The target is a Lambda recombination protein from a viral metagenome, possibly a single domain of it.

Target sequence: MASYPLLKDIDIINNKFMYDIDTIEWNIQNACLSLRVLLRNQRLTPYICAKYVVFGGRNGQYADCCEDSWISVGEVLNYQSHITMEDMIEARKIVKEEYEREEKERKKMVEEEAWV

Starting minibinder sequence: RRSRALDRLRDAFRQMIKRLNNNGIISDDIRRAFEFELDVKFDAVYDDDDDDDDDDEYIRRVRDDVIEVLYYEMQNYFDDDEVAALVKLLRRV

Folding the sequences together gives this model.
């Protein structure tokens, strides 16, 4: 199991260091980080933005606060100058394929549990 | 029924966005951003399994949520007065 540093917002704001994307992803999943702090201060990928940042992920799942659950794609494009709308559209397709696969597996599990 | 009502709601928003674009109120780039947000929101809504609200109240809640999503997108492109005017148009959906 990889060991990732646990980051706080202050580590992102005060540190000029650019963390690799695997560290960022782990901390989005496991730490209490503001997605807007990440968006404004780190270099993200279209995939990470599509999966975790826009709309706080699926229904705000990864938002640390209510404000982060409303992050728009236009906001991503404004702060991540290397990302284009085309990049985001393509990343969205990948994320949707992942969600569809996960949902199909979840429905199979629910069907098995409903067998009583 | 619920799924059919959601499809009609999604289509109504798509038509409004298209109308705004065709009338020059929003650019092609803004239309694409709005369509992106619409797609994200409705994919999440279709996956919602259980809801104690009746169908009409649920549809109204989804409509209000979509308007709020688009409101935050609009703030990237428009001033407060323009956003207010666009929100009023979207509330006609």
């Amino acid at each position: 199991m990889a060991s990732y540093p646990l980051l706080k917002d202050i580590d992102i704001i005060n540190n000029k260091f650019m963390y690799d994307i695997d560290t960022i992803e782990w901390n989005i999943q496991n730490a209490c980080l503001s997605l807007r702090v990440l968006l404004r201060n780190q270099r993200l990928t279209p995939y990470i933005c599509a999966k975790y940042v826009v709309f706080g992920g699926r229904n705000g799942q990864y938002a640390d606060c209510c404000e982060d659950s409303w992050i728009s794609v236009g906001e991503v494009l404004n702060y991540q100058s290397h990302i284009t709308m085309e990049d985001m559209i393509e990343a969205r397709k990948i994320v949707k394929e992942e969600y569809e696969r996960e949902e199909k597996e979840r429905k199979k599990m629910v069907e098995e549990e409903a067998w009583v | 029924r619920r799924s059919r009502a959601l499809d009609r709601l999604r289509d109504a928003f798509r038509q409004m966005i298209k109308r705004l674009n065709n009338n020059g109120i929003i650019s092609d780039d803004i239309r694409r951003a709005f369509e992106f947000e619409l797609d994200v929101k409705f994919d999440a809504v279709y996956d919602d399994d259980d809801d104690d609200d009746d169908d009409d109240e649920y549809i109204r809640r989804v409509r209000d949520d979509v308007i709020e999503v688009l409101y935050y997108e609009m703030q990237n492109y428009f001033d407060d007065d323009e956003v207010a005017a666009l929100v009023k148009l979207l509330r006609r959906v």

Every structure and effect described here comes from computational prediction, not measurement.

The first variant makes three replacements in the binder: A44V, D47E and E68R. A44 grazes target R58 and N59, D47 forms a salt bridge with R58, and E68 rests on target W70. The result is a predicted gain, and the variant becomes the baseline. V44 packs against R58 and N59, E47 keeps the bridge while hydrogen-bonding to target Y99, and R68 stays on W70. The added reach at 44 and 47 may account for the gain.

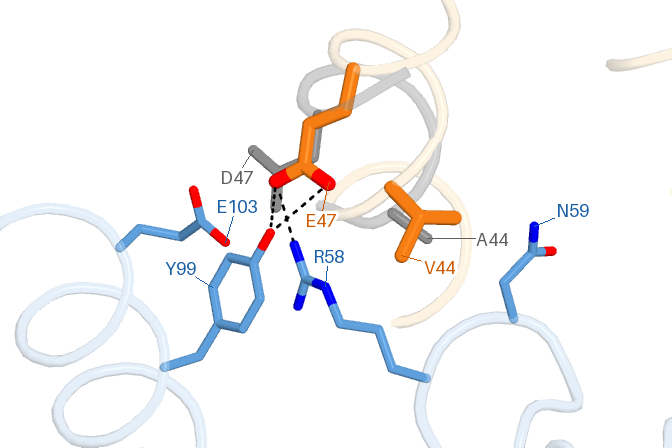
D47E and A44V near target R58, N59 and Y99, with old side chains gray, new ones orange and target residues blue. Here and below, any dashes link polar atoms that lie close in one sampled model; the text follows the consensus of the predictions, so the two can differ.

Next come E37D and Y77H. Binder E37 hydrogen-bonds to the backbone of target V73, while Y77 hardly reaches target G74. The pair is predicted to boost binding greatly and is carried forward. D37 retains the bond and packs against target F55, whereas H77 makes no steady contact. The shorter acid plausibly fits better, although neither replacement is tested alone.

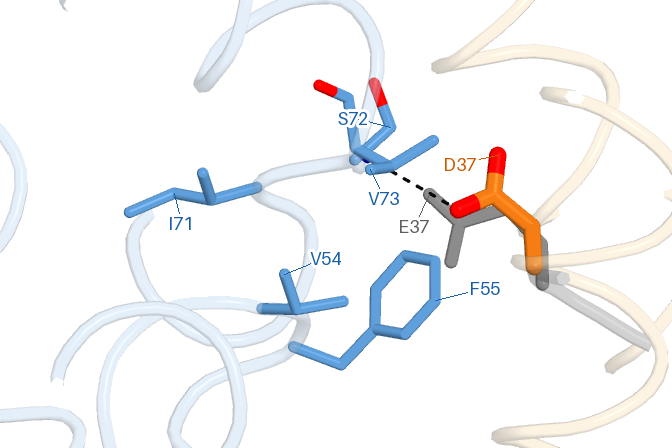
E37D beside target F55, S72 and V73.

R32G, F36A and R68V alter both contacting helices. Binder R32 meets target M85 and E86, R68 lies on target W70, and F36 sits among target V54, V73, M85, M88, I89 and R92. By the model, this variant is far less likely to bind. It cannot be placed reliably, perhaps because alanine leaves that largely hydrophobic pocket empty and glycine weakens the helix.

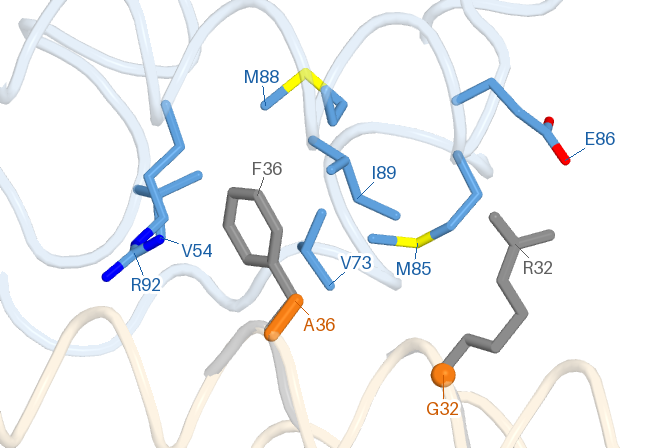
F36A and R32G laid onto the baseline pose, near target V73, M85, E86 and I89.

E47Q neutralizes the binder's partner for target R58 and Y99, and Y72L removes a ring lying against target W70. A predicted loss follows. L72 still touches W70, but Q47 only brushes R58, suggesting that the charge pair is useful.

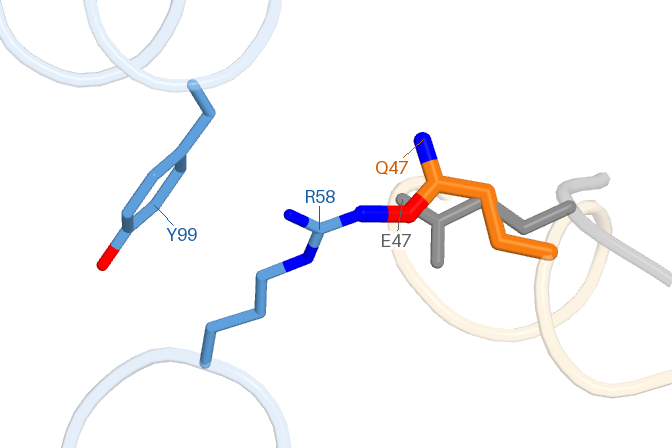
E47Q with target R58 and Y99.

Another variant combines D39N, D43E and N76G. Binder D39 skims target R92, D43 bridges target R92 and K96 and bonds through its backbone to R58, and N76 hydrogen-bonds to target S72. The combination is expected to reduce affinity sharply. E43 keeps its salt bridge only to R92, while N39 and G76 have no stable partners. Thinning this polar network is a likely cause.

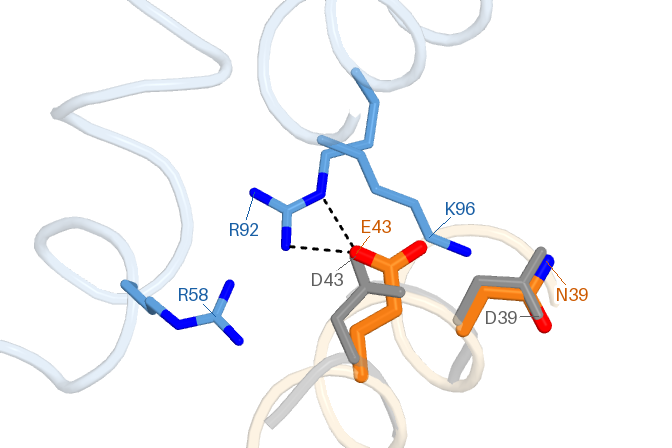
D43E and D39N with target R58, R92 and K96.

F36E, D39L and V40T change the binder's pocket phenylalanine, the aspartate near target R92, and a valine touching target V54, F55 and R92. The predicted loss is large. E36 pairs with R92 but gives up target V54 and M88, L39 packs against R92, and T40 loses it. The new salt bridge probably cannot repay the cost of placing a charge among hydrophobic side chains.

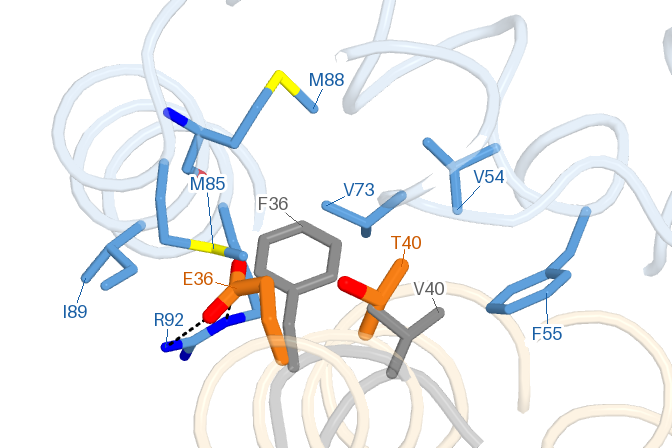
F36E and V40T among target V54, F55, M88 and R92.

In the variant with A5P, V44R and V69A, the original A5 has no steady partner, V44 contacts target R58 and N59, and V69 contacts target F55 and W70. These replacements are expected to enhance affinity, and all three enter the baseline. R44 hydrogen-bonds to the backbone of target A50, V54 and G57, A69 keeps both aromatic neighbours, and P5 remains unengaged. Arginine can donate to several carbonyls at once, a plausible source of the gain, though the smaller residue at 69 may contribute.

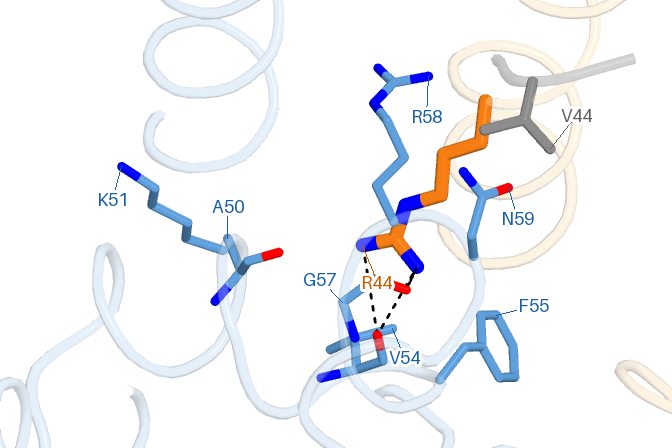
V44R with target A50, V54, G57 and R58.

R32K, R44I and N76K replace the binder arginine paired with target E86, the backbone-binding arginine, and the asparagine bonded to target S72. Together they are predicted to diminish binding severely. K32 preserves its contacts and K76 gains a salt bridge to target E75, but the hydrogen bonds from 44 and 76 disappear. Those directional bonds seem to be worth more than the added charge pair.

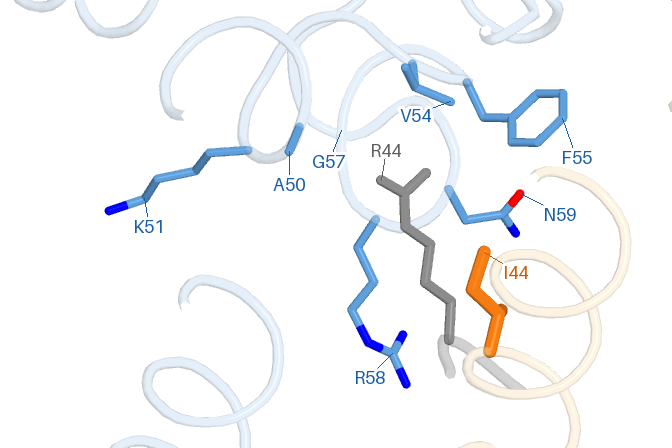
R44I with target A50, V54, G57, R58 and N59.

F36I and R44M put aliphatic side chains where the binder fills the pocket and grips the target backbone. Binding becomes much less likely in the model. I36 reaches only target V73 and I89, and M44 merely skirts target F55, G57 and N59. Hydrophobicity alone apparently replaces neither the ring's breadth nor arginine's hydrogen bonds.

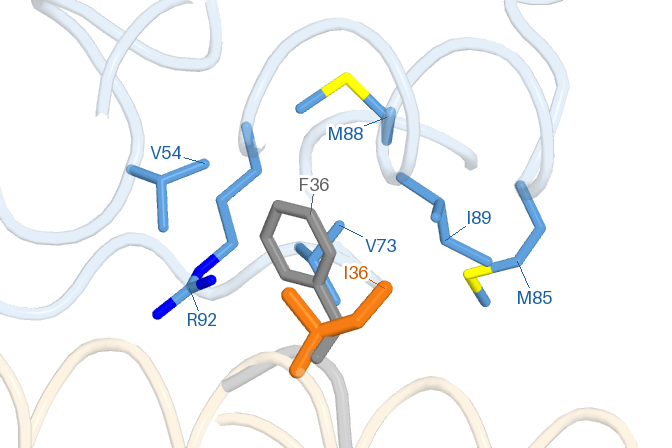
F36I among target V54, V73, M85, M88 and I89.

D37V and R68E affect the aspartate bonded to target V73 and the arginine on target W70. Expected affinity falls steeply. V37 still touches target F55 but cannot accept the backbone hydrogen bond, and E68 remains on W70. The missing bond is the more visible explanation, but the charge reversal could also matter.

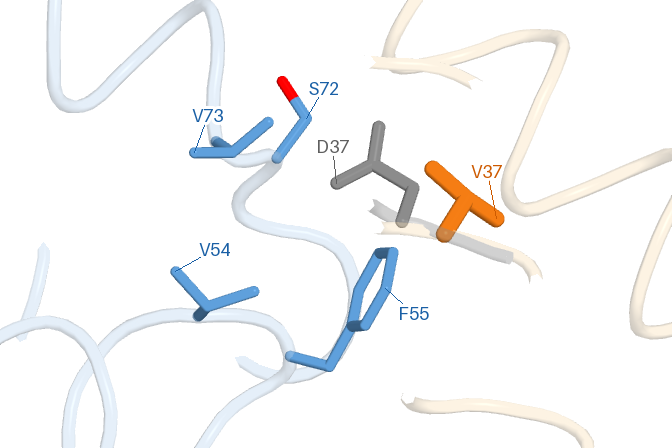
D37V beside target F55 and V73.

A33L, R68N and E73Y follow. Binder A33 lightly touches target V73 and M85, R68 covers target W70, and E73 hydrogen-bonds to target S72 and the backbone of V73 and G74. The model gives a large loss. L33 and Y73 both pack against this stretch, but the glutamate's bonds vanish and N68 leaves W70. The target's backbone amides here appear to need an acceptor more than added bulk.

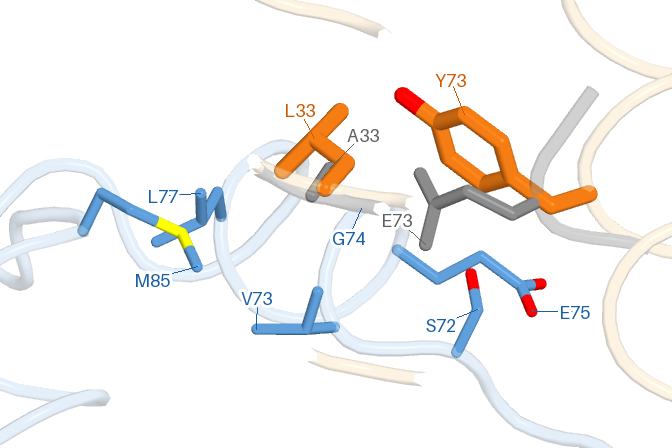
E73Y and A33L near target S72, V73 and G74.

F36I returns at the pocket, now with A69R at the alanine against target F55 and W70. This pairing is predicted to diminish binding greatly, and no dependable bound arrangement emerges. An underfilled pocket and crowding at 69 are both possible, but there are no contacts to confirm either.

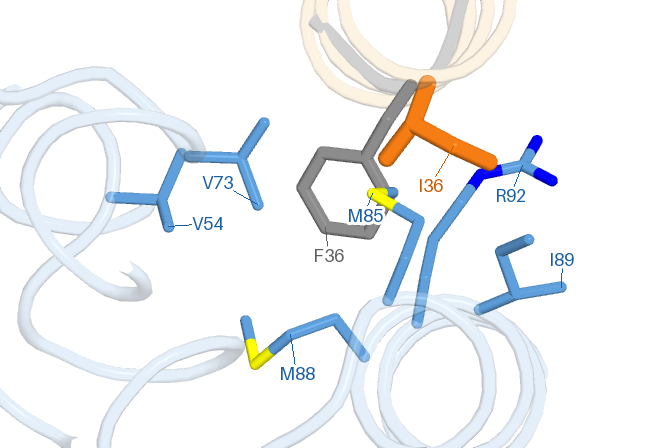
F36I superimposed on the baseline pose, with target V54, V73, M85 and I89.

D37K, D50E and A69V change the binder's acceptor for target V73, a loop residue without steady contact, and the alanine beside target F55 and W70. The variant is far less likely to bind, by the model, and its position is uncertain. Lysine's inability to accept the backbone hydrogen bond may be part of the reason.

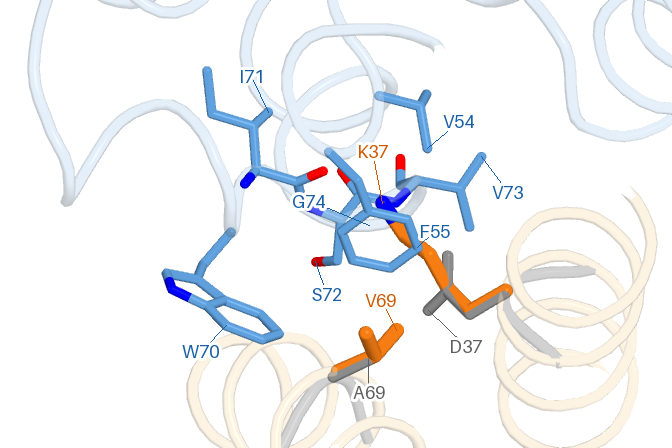
D37K and A69V laid onto the baseline pose, near target F55, W70 and V73.

D39Y and Y72F replace an acid now bridged to target R92 and a tyrosine on target W70. They are expected to reduce affinity. F72 maintains the packing, whereas Y39 scarcely meets R92, so the lost bridge is a reasonable suspect, although the missing hydroxyl at 72 cannot be excluded.

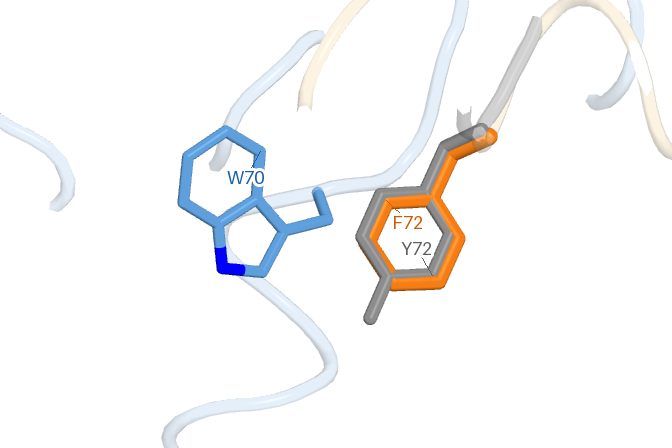
Y72F against target W70.

F36Q puts an amide in place of the pocket ring, while A69V enlarges the residue facing target F55 and W70. A heavy predicted loss results, with no trustworthy placement. Glutamine presumably suits the hydrophobic pocket poorly, in line with the other replacements at 36.

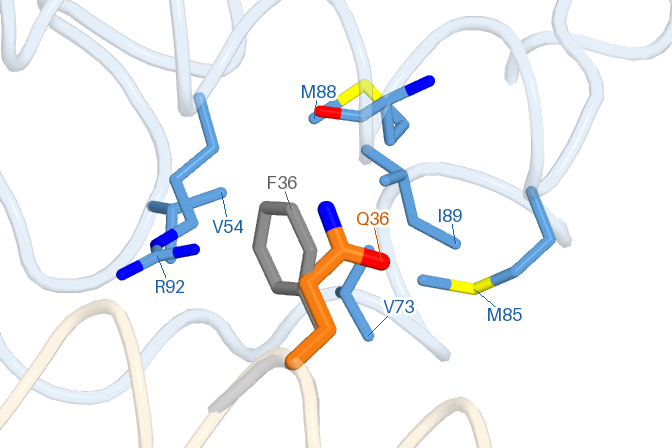
F36Q overlaid on the baseline pose, among target V54, V73, M85 and M88.

D39H accompanies A69V next, altering the bridge to target R92 and the contact with target F55 and W70. Predicted binding drops markedly, and the model settles on no clear complex. Earlier baselines accommodated valine at 69 and managed without this bridge, so the known contacts do not explain the size of the loss.

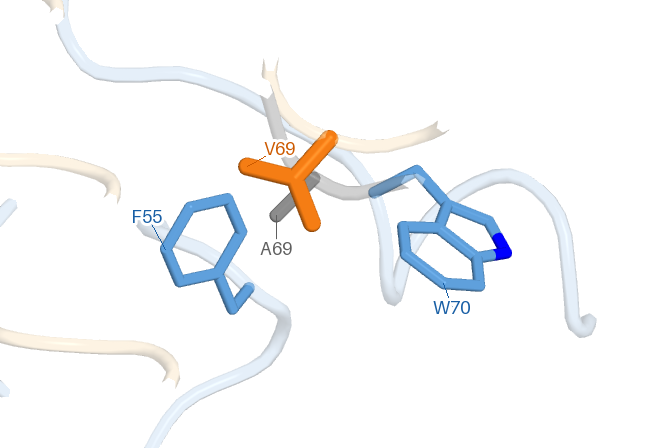
A69V beside target F55 and W70.

R44K, R68M and A69L exchange the backbone-binding arginine and two binder residues lying on target W70. The set is expected to reduce affinity substantially. M68 and L69 keep their partners, but K44 bonds to the backbone of target G57 and R58, abandoning A50 and V54. A single amino group probably cannot span the same carbonyls as arginine, and leucine may add crowding.

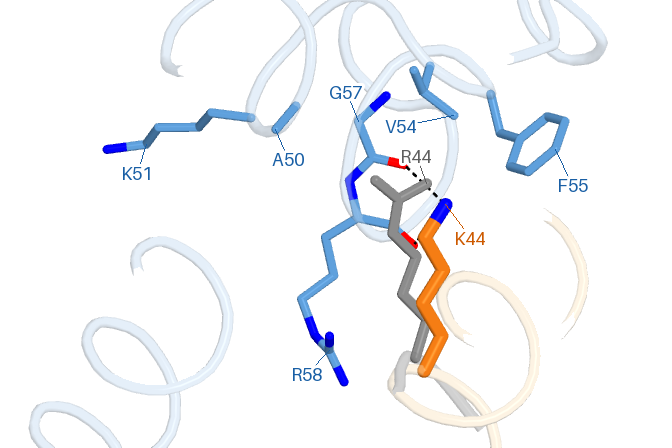
R44K with target A50, V54, G57 and R58.

D37S, D48E and E73N modify three binder acids: D37 and E73 bond to the target's S72–G74 stretch, while D48 has no steady contact. The outcome is a large predicted loss. S37 touches target F55 and N73 still bonds to S72 and G74, but neither holds the backbone of target V73, which may therefore be an important anchor.

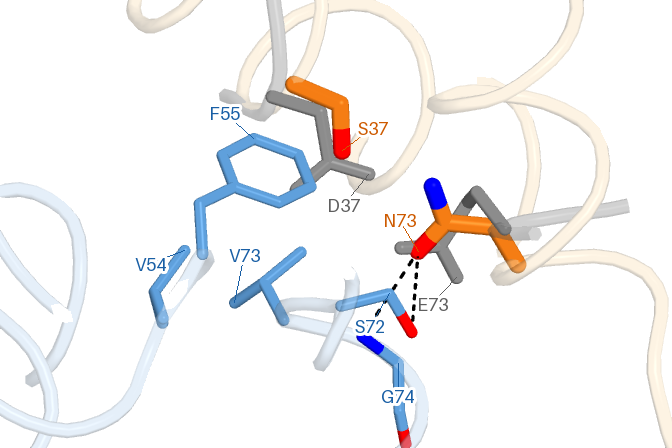
E73N and D37S near target F55, S72, V73 and G74.

The best design overall is the baseline set by the seventh variant. It carries A5P, E37D, A44R, D47E, E68R, V69A and Y77H relative to the start, has a confidently modelled interface, and is predicted to be far more likely to bind.

Final sequence: RRSRPLDRLRDAFRQMIKRLNNNGIISDDIRRAFEFDLDVKFDRVYEDDDDDDDDDEYIRRVRDDVIRALYYEMQNHFDDDEVAALVKLLRRV

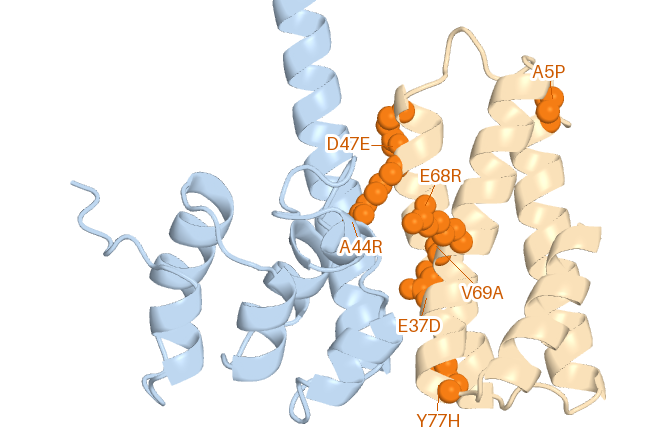
The final complex, with the target pale blue, the binder pale orange and side chains that differ from the start as orange spheres.

The predictions favor a binder with a hydrophobic centre flanked by hydrogen bonds to the target backbone, although every variant combines replacements and individual roles remain inferences. On the binder's second helix, position 36 calls for a broad nonpolar ring, phenylalanine, in the pocket around target V73, M85 and I89. Arginine is preferred at 44, where it reaches the carbonyls of target A50, V54 and G57. Aspartate at 37, with glutamate at 73 and asparagine at 76 on the third helix, supplies hydrogen bonds to target S72–G74.

Around this centre, the favored design sets acids at 39, 43 and 47 against target R92, K96 and R58, and arginine at 32 against target E86. Binder R68, Y72 and a small A69 cover target W70. The predictions argue against smaller or polar residues at 36, against trading hydrogen-bonding side chains for hydrophobic bulk, and against neutralizing the interface acids. With less certainty, they also discourage enlarging position 69.